Q: The target is a lipocalin/cytosolic fatty-acid binding domain-containing protein from Clupeocephala: MKMPRETIGFLMLLSVVHASVRPQKNFDLQKFAGRWYRVGLAYDSPGFVPYRSKLTISTGVVVPQETGNVNVTMWSLLSSGCKRKVYIYERTSVPGVFNYYSSRHRRMNDVTVVETNYNEYALVLKHRKLDKELSQVSLYGRTKKLRTDLMEKFRAYATALGFSKESILTPPSASKQNLKLSYEGVLITEVFKAVLDPFEF

The starting nanobody, numbered sequentially, is: EVQLVESGGGLVQPGGSLRLSCTASGMSGIPLRMGWYRQAPGNQRELAATITDNGRINYADSVKGRFTISRDKNTVYLQMNSLKPEDTAVYYCHLLVFKPGFGLEDYWGQGTQVTVSS

Predicted complex (target, then binder):
Amino acid sequence: MKMPRETIGFLMLLSVVHASVRPQKNFDLQKFAGRWYRVGLAYDSPGFVPYRSKLTISTGVVVPQETGNVNVTMWSLLSSGCKRKVYIYERTSVPGVFNYYSSRHRRMNDVTVVETNYNEYALVLKHRKLDKELSQVSLYGRTKKLRTDLMEKFRAYATALGFSKESILTPPSASKQNLKLSYEGVLITEVFKAVLDPFEF
Amino acid sequence: EVQLVESGGGLVQPGGSLRLSCTASGMSGIPLRMGWYRQAPGNQRELAATITDNGRINYADSVKGRFTISRDKNTVYLQMNSLKPEDTAVYYCHLLVFKPGFGLEDYWGQGTQVTVSS
Repeated sequence: MKMPRETIGFLMLLSVVHASVRPQKNFDLQKFAGRWYRVGLAYDSPGFVPYRSKLTISTGVVVPQETGNVNVTMWSLLSSGCKRKVYIYERTSVPGVFNYYSSRHRRMNDVTVVETNYNEYALVLKHRKLDKELSQVSLYGRTKKLRTDLMEKFRAYATALGFSKESILTPPSASKQNLKLSYEGVLITEVFKAVLDPFEF
Repeated sequence: EVQLVESGGGLVQPGGSLRLSCTASGMSGIPLRMGWYRQAPGNQRELAATITDNGRINYADSVKGRFTISRDKNTVYLQMNSLKPEDTAVYYCHLLVFKPGFGLEDYWGQGTQVTVSS
């Protein structure tokens, strides 16, 4: 853990005072490995609002490491070619809970795999440490299209957490591609970042 | 078994204050959201205030600025100031629990009468 010792004690107290999100019971990283598609997103950061209509289904590959850390490989298509980016999620003492450092925001973020059946879906919560209002909920599928009841349950969960209807996004499974985004010479890199990792916005 | 213990209702004059409390126990999941709904005679039950386990708060427009919701673990409080006759209602504690499998189960208290009358 890269956090200072004082911060560790503070985080434990916060967990006791506030109800905490629990990770998937008996989380198994090896079963979680492989490709996932983000098919749902709830995120209401003001910085992300301009990109809501441009969100597409994105993909990443979860690659466990011997340390228990996880490489999450994301890809994007640019006019200059395919770009690959690797994110390192560091394990914590709690299976299913990871940390990563956001260099853009200079802050640690928690990633919790809240619930998964490993072969179909995963519900993932991200939040910036010590700031519960900067949180994001994502629904991942092993395929680009999930059962309607799972999509409705995702929307209900996000609504129950206080996300507005406008901030709960379920892009179509088949049609939009990142390479077709065209912006008048502006913010193409920012659009691809928002598609790959909306939480950076 | 889930239990919701409510207190704090009563009769008060216009402009007065009351503080409601509700303590939840016996949950087999995460208490995701707690709050208060109210129902005046002849009306449907409506939101007054809610607070989630991640601290998000929602108020009905009719109570904004006068009511304050807060939460300490499994207890939720509603401070009601500047009470008006139209605030007269039965106030119901509401608990939403998250269970494995995307389970959302809600529970309601028995209700606490609040009467604002001169």

A: All structures and binding changes here are computed, not measured in the lab.

Q: What does R56V+L96R do in the first round?

A: It is predicted to be very damaging. Originally, the binder's Arg56 in CDR2 forms a salt bridge with the target's Asp44 and lies against Gly162 and Phe163, while Leu96 in CDR3 meets target Ala160. Valine cannot form that bridge, and arginine brings charge to a nonpolar contact. Either could matter, but the variant has no reliable pose to inspect.

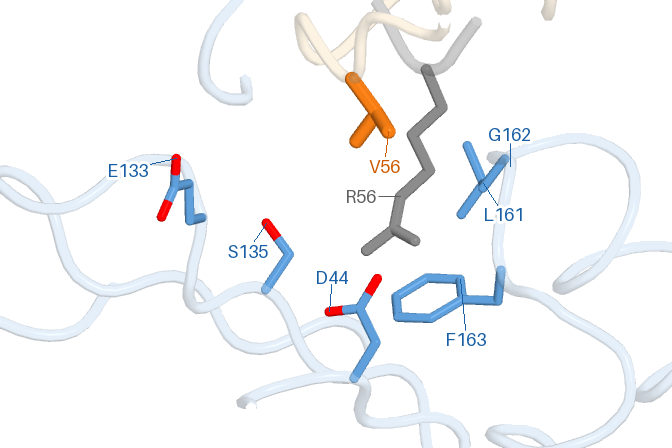
R56V near target Asp44, Gly162 and Phe163, with the old side chain gray, the new one orange and target residues blue. These views use one predicted model apiece and draw its polar contacts as dashes; only those that persist from model to model count as bonds in the text.

Q: What about D53L in CDR2?

A: Predicted binding is reduced. The binder's Asp53 only grazes target Ala19 and Leu161, and the leucine variant cannot be placed confidently, so the cause is unclear.

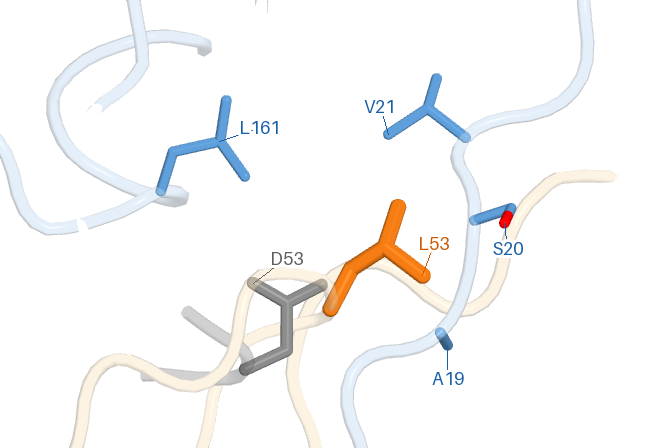
D53L near target Ala19 and Leu161.

Q: And K99R in CDR3?

A: The calculation strongly disfavors it, although the charge is preserved. The binder's Lys99 hardly reaches target Glu115, and no dependable pose emerges to explain the loss.

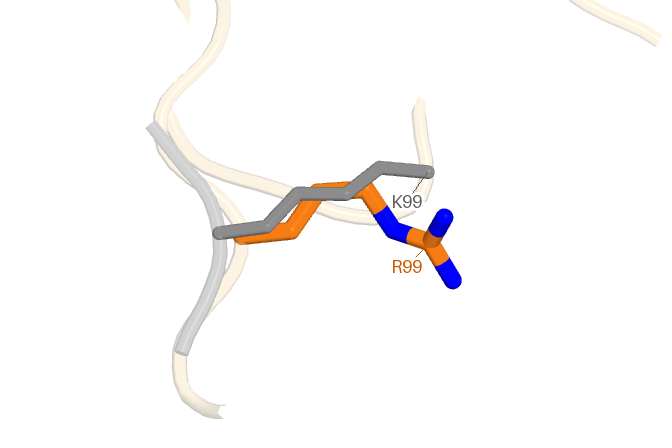
K99R laid onto the earlier pose, with no target residue close enough to draw.

Q: How does P100V fare?

A: It brings a large predicted loss, again with an uncertain pose. The binder's Pro100 merely brushes target Glu115, so its role may be to hold CDR3 in shape.

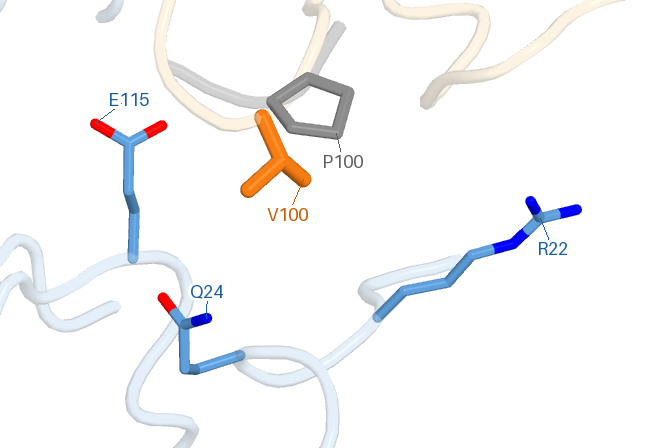
P100V near target Arg22, Gln24 and Glu115.

Q: What happens with T52D+D53Y?

A: The pair is predicted to diminish binding sharply. The binder's Thr52 rests on target Leu161, which Asp53 skims. A charge beside that leucine or a bulky tyrosine could be responsible, but there is no trustworthy pose, and the starting design stays.

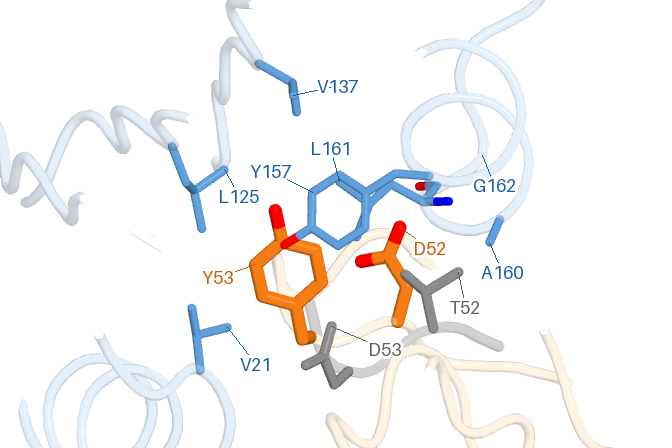
T52D+D53Y near target Val21, Tyr157 and Leu161.

Q: What does G29Q+F98M do?

A: Predicted binding is improved, making this the best design so far. In CDR1, Gly29 has no steady contact, while glutamine lightly touches target Arg22 and Val114. In CDR3, Met98 keeps phenylalanine's contacts with target Val114 and Tyr157 and adds Glu115. The binder's Phe102 also gains target Phe154, and its Leu104 gains Tyr157. Flexible methionine may let the loop settle better, though this round cannot separate the mutations.

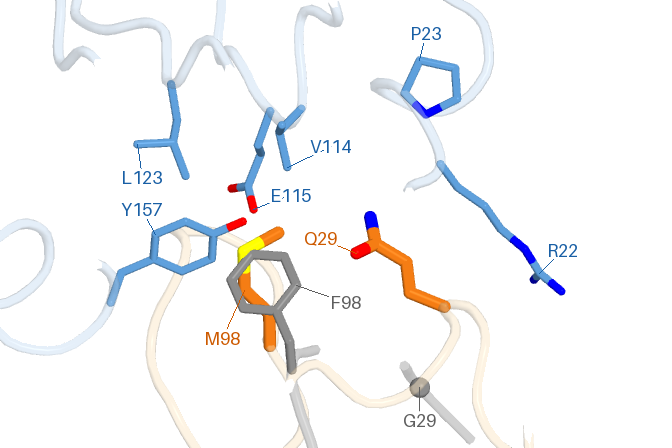
G29Q+F98M near target Arg22, Val114, Glu115 and Tyr157.

Q: With those in place, what about F102L?

A: It is predicted to be advantageous and is carried forward. Like phenylalanine, the binder's Leu102 makes a backbone hydrogen bond to target Glu115 and sits against Tyr121, Leu123, Leu150 and Lys153. It gives up Leu139 and Phe154 but adds packing on Glu115, while binder Arg33 gains a hydrogen bond to target Ala160's backbone. The smaller hydrophobic side chain may fit this pocket more comfortably.

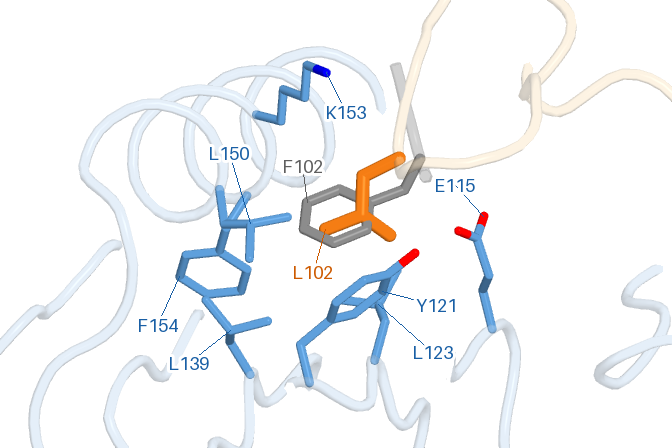
F102L among target Glu115, Tyr121, Leu123, Leu150 and Lys153.

Q: What if M98F restores the original phenylalanine?

A: The result is a large predicted loss. The ring keeps methionine's partners and adds target Leu123 and Lys153. Despite some new contacts elsewhere, binder Ile30 loses target Arg22, binder Asp53 loses Val21, and the Arg33 hydrogen bond disappears. The rigid ring may shift the other loops.

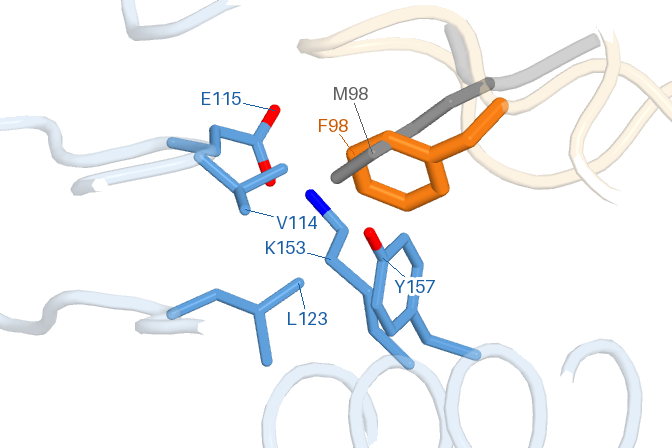
M98F near target Val114, Leu123, Lys153 and Tyr157.

Q: How about D53P+K99A?

A: The calculation disfavors it. In the best design so far, Asp53 makes a backbone hydrogen bond to target Ser20 and touches Val21; proline contacts Leu161 instead. Binder Asn54 also loses its hydrogen bond to target Ser135. Ala99, like lysine, scarcely meets target Glu115. Proline may distort CDR2, but neither mutation is isolated.

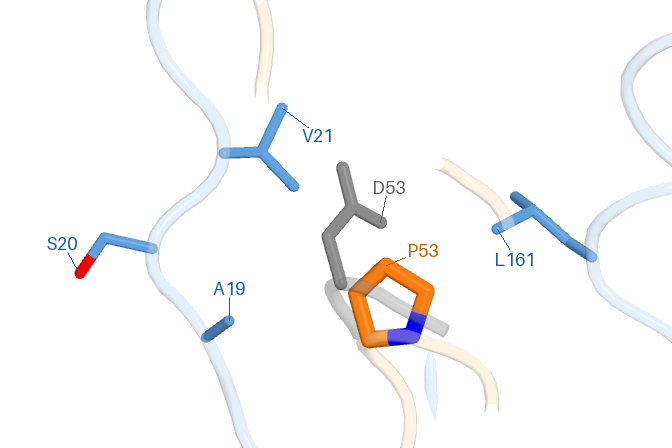
D53P near target Ser20, Val21 and Leu161.

Q: What does N54L do in CDR2?

A: It is predicted to boost binding and becomes the best design so far. Leucine trades asparagine's hydrogen bond to target Ser135 for packing against Leu125, Ser135 and Leu161. Binder Thr52 gains a hydrogen bond to target Leu161's backbone and binder Arg56 settles on Gly162, although the Arg33 bond and Asp53's contact with Val21 go. Covering the two target leucines plausibly outweighs those losses.

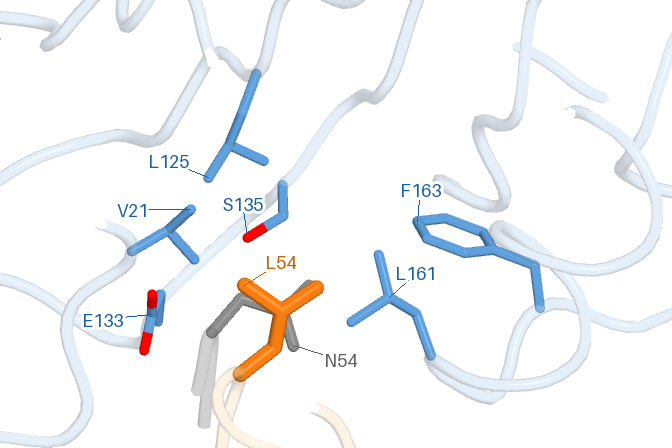
N54L near target Leu125, Ser135 and Leu161.

Q: And T52Q+D53K on that design?

A: Predicted binding is greatly reduced. Gln52 still touches target Leu161 but lacks threonine's hydrogen bond, while Lys53 lies against Val21 and Leu161, which aspartate only grazes. The binder's Leu54, Leu102 and Leu104 lose target Leu125, Leu150 and Tyr157, respectively. The longer side chains may together unseat the binder.

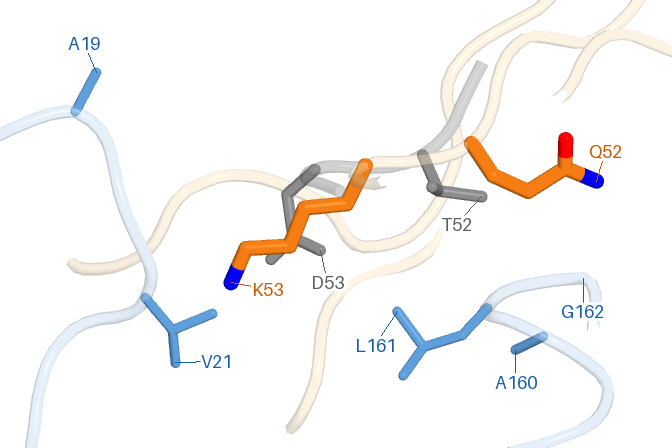
T52Q+D53K near target Val21 and Leu161.

Q: How does M98F fare with Leu54 present?

A: It is predicted to be damaging. Phenylalanine keeps target Val114 and Tyr157 but loses Glu115. The binder's Leu102 also loses its hydrogen bond to Glu115 and its packing on Tyr121 and Leu123, apparently outweighing gains by Gln29 and Leu104. Methionine is thus favored in both backgrounds.

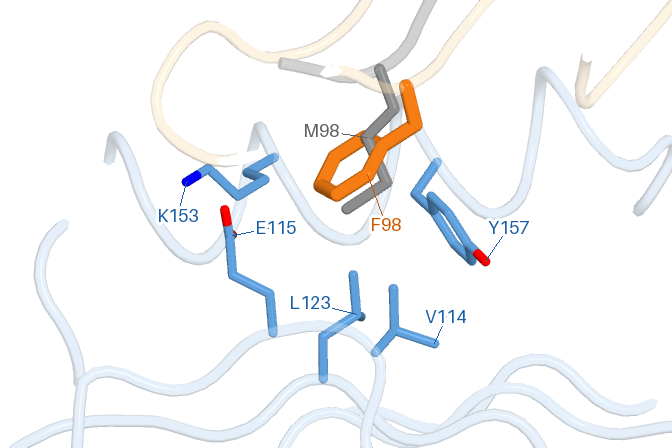
M98F near target Val114, Glu115 and Tyr157.

Q: What about Q29Y+D53L?

A: Predicted binding is essentially unchanged, so the pair is not kept. Position 29 swaps a glancing contact with target Arg22 for one with Glu115. Leu53 rests on target Val21, and binder Leu32 gains Ala160, without evident benefit.

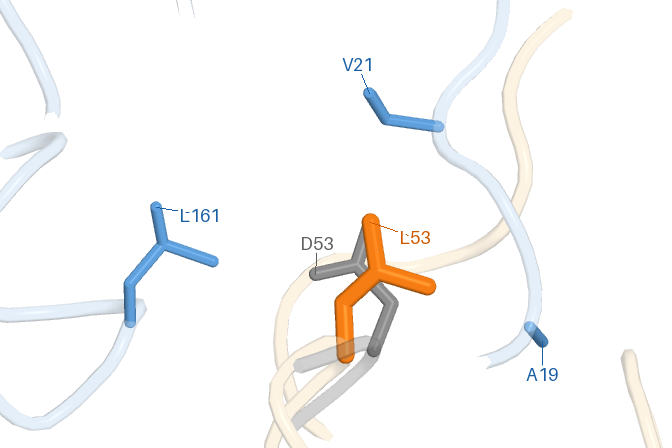
D53L near target Ala19, Val21 and Leu161.

Q: And I30T in CDR1?

A: It is predicted to be tolerated, but is not adopted. Isoleucine packs against target Ala19 and Ser20, whereas threonine hydrogen-bonds to Ser20's backbone, seemingly an even exchange.

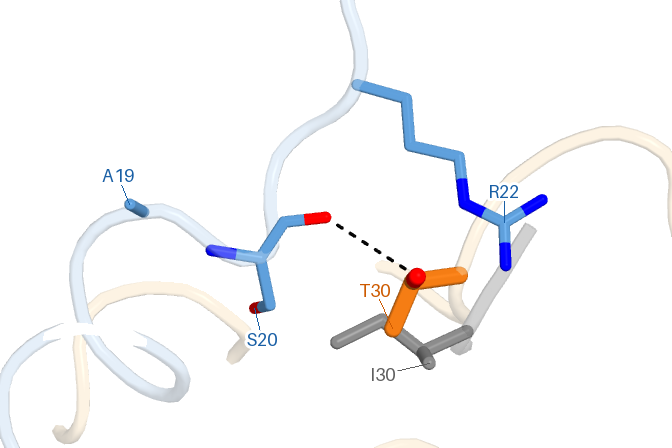
I30T near target Ala19 and Ser20.

Q: What happens with D53E+L102I?

A: The calculation strongly disfavors it. Glu53 gains packing on target Val21, but Ile102 holds none of leucine's contacts steadily. Binder Gly101 loses its backbone hydrogen bond to target Glu115, and binder Met98 loses Val114 and Glu115. Isoleucine branches next to the backbone, which may dislodge CDR3, though Glu53 could contribute.

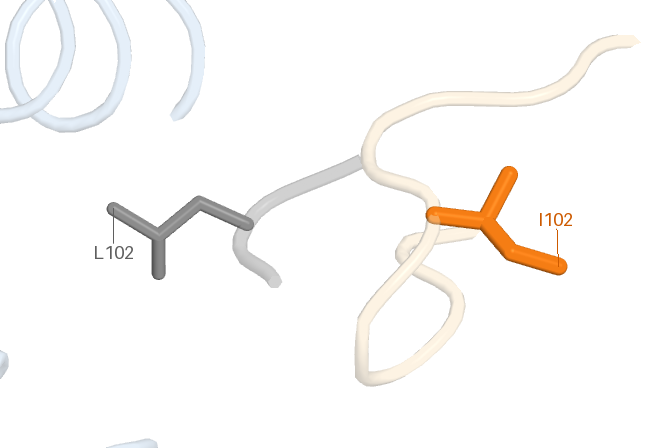
L102I with the old binder laid onto the new pose and no target residue close enough to draw.

Q: What does D53L do alone on the best design so far?

A: Predicted binding is about the same, and Asp53 stays. Leucine turns faint contacts with target Ser20 and Val21 into packing, but binder Leu54 loses target Leu125, perhaps cancelling the benefit. The same mutation is disfavored in the starting design, so its effect depends on context.

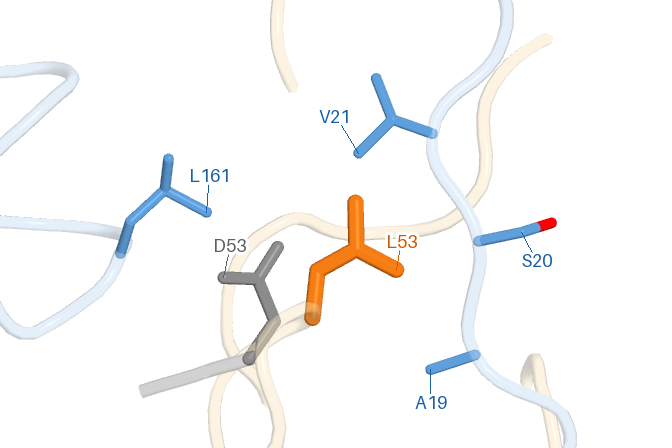
D53L near target Ser20, Val21 and Leu161.

Q: Which design is best overall?

A: G29Q+N54L+F98M+F102L, with a confidently modelled interface and a large predicted gain over the start: EVQLVESGGGLVQPGGSLRLSCTASGMSQIPLRMGWYRQAPGNQRELAATITDLGRINYADSVKGRFTISRDKNTVYLQMNSLKPEDTAVYYCHLLVMKPGLGLEDYWGQGTQVTVSS

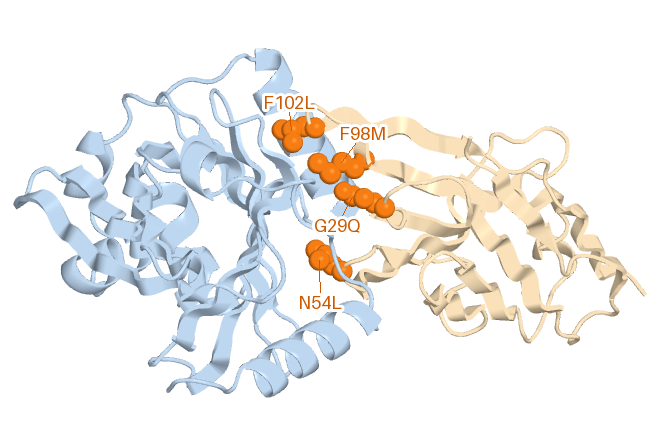
The final complex, with the target pale blue, the binder pale orange and side chains that differ from the start as orange spheres.

Q: What does this target want from a binder?

A: In CDR3, the predictions favor methionine at 98 against target Val114, Glu115 and Tyr157, and leucine at 102 among Tyr121, Leu123, Leu150 and Lys153. The backbones of binder Gly101 and Leu102 hydrogen-bond to target Glu115, while binder Leu32 and Leu104 cover Tyr157.

In CDR2, they favor leucine at 54 against target Leu125 and Leu161, while retaining Thr52 for its bond to Leu161's backbone and Arg56 for its salt bridge to Asp44. Positions 29, 30 and 53 tolerate some variation in the improved design.

They disfavor phenylalanine at 98, arginine at 99 and valine at 100. Replacing Thr52 or Arg56, or placing isoleucine at 102, also looks risky, though these appear only in paired mutations. Overall, the predictions favor well-fitting hydrophobic side chains that preserve the backbone hydrogen bonds over added bulk.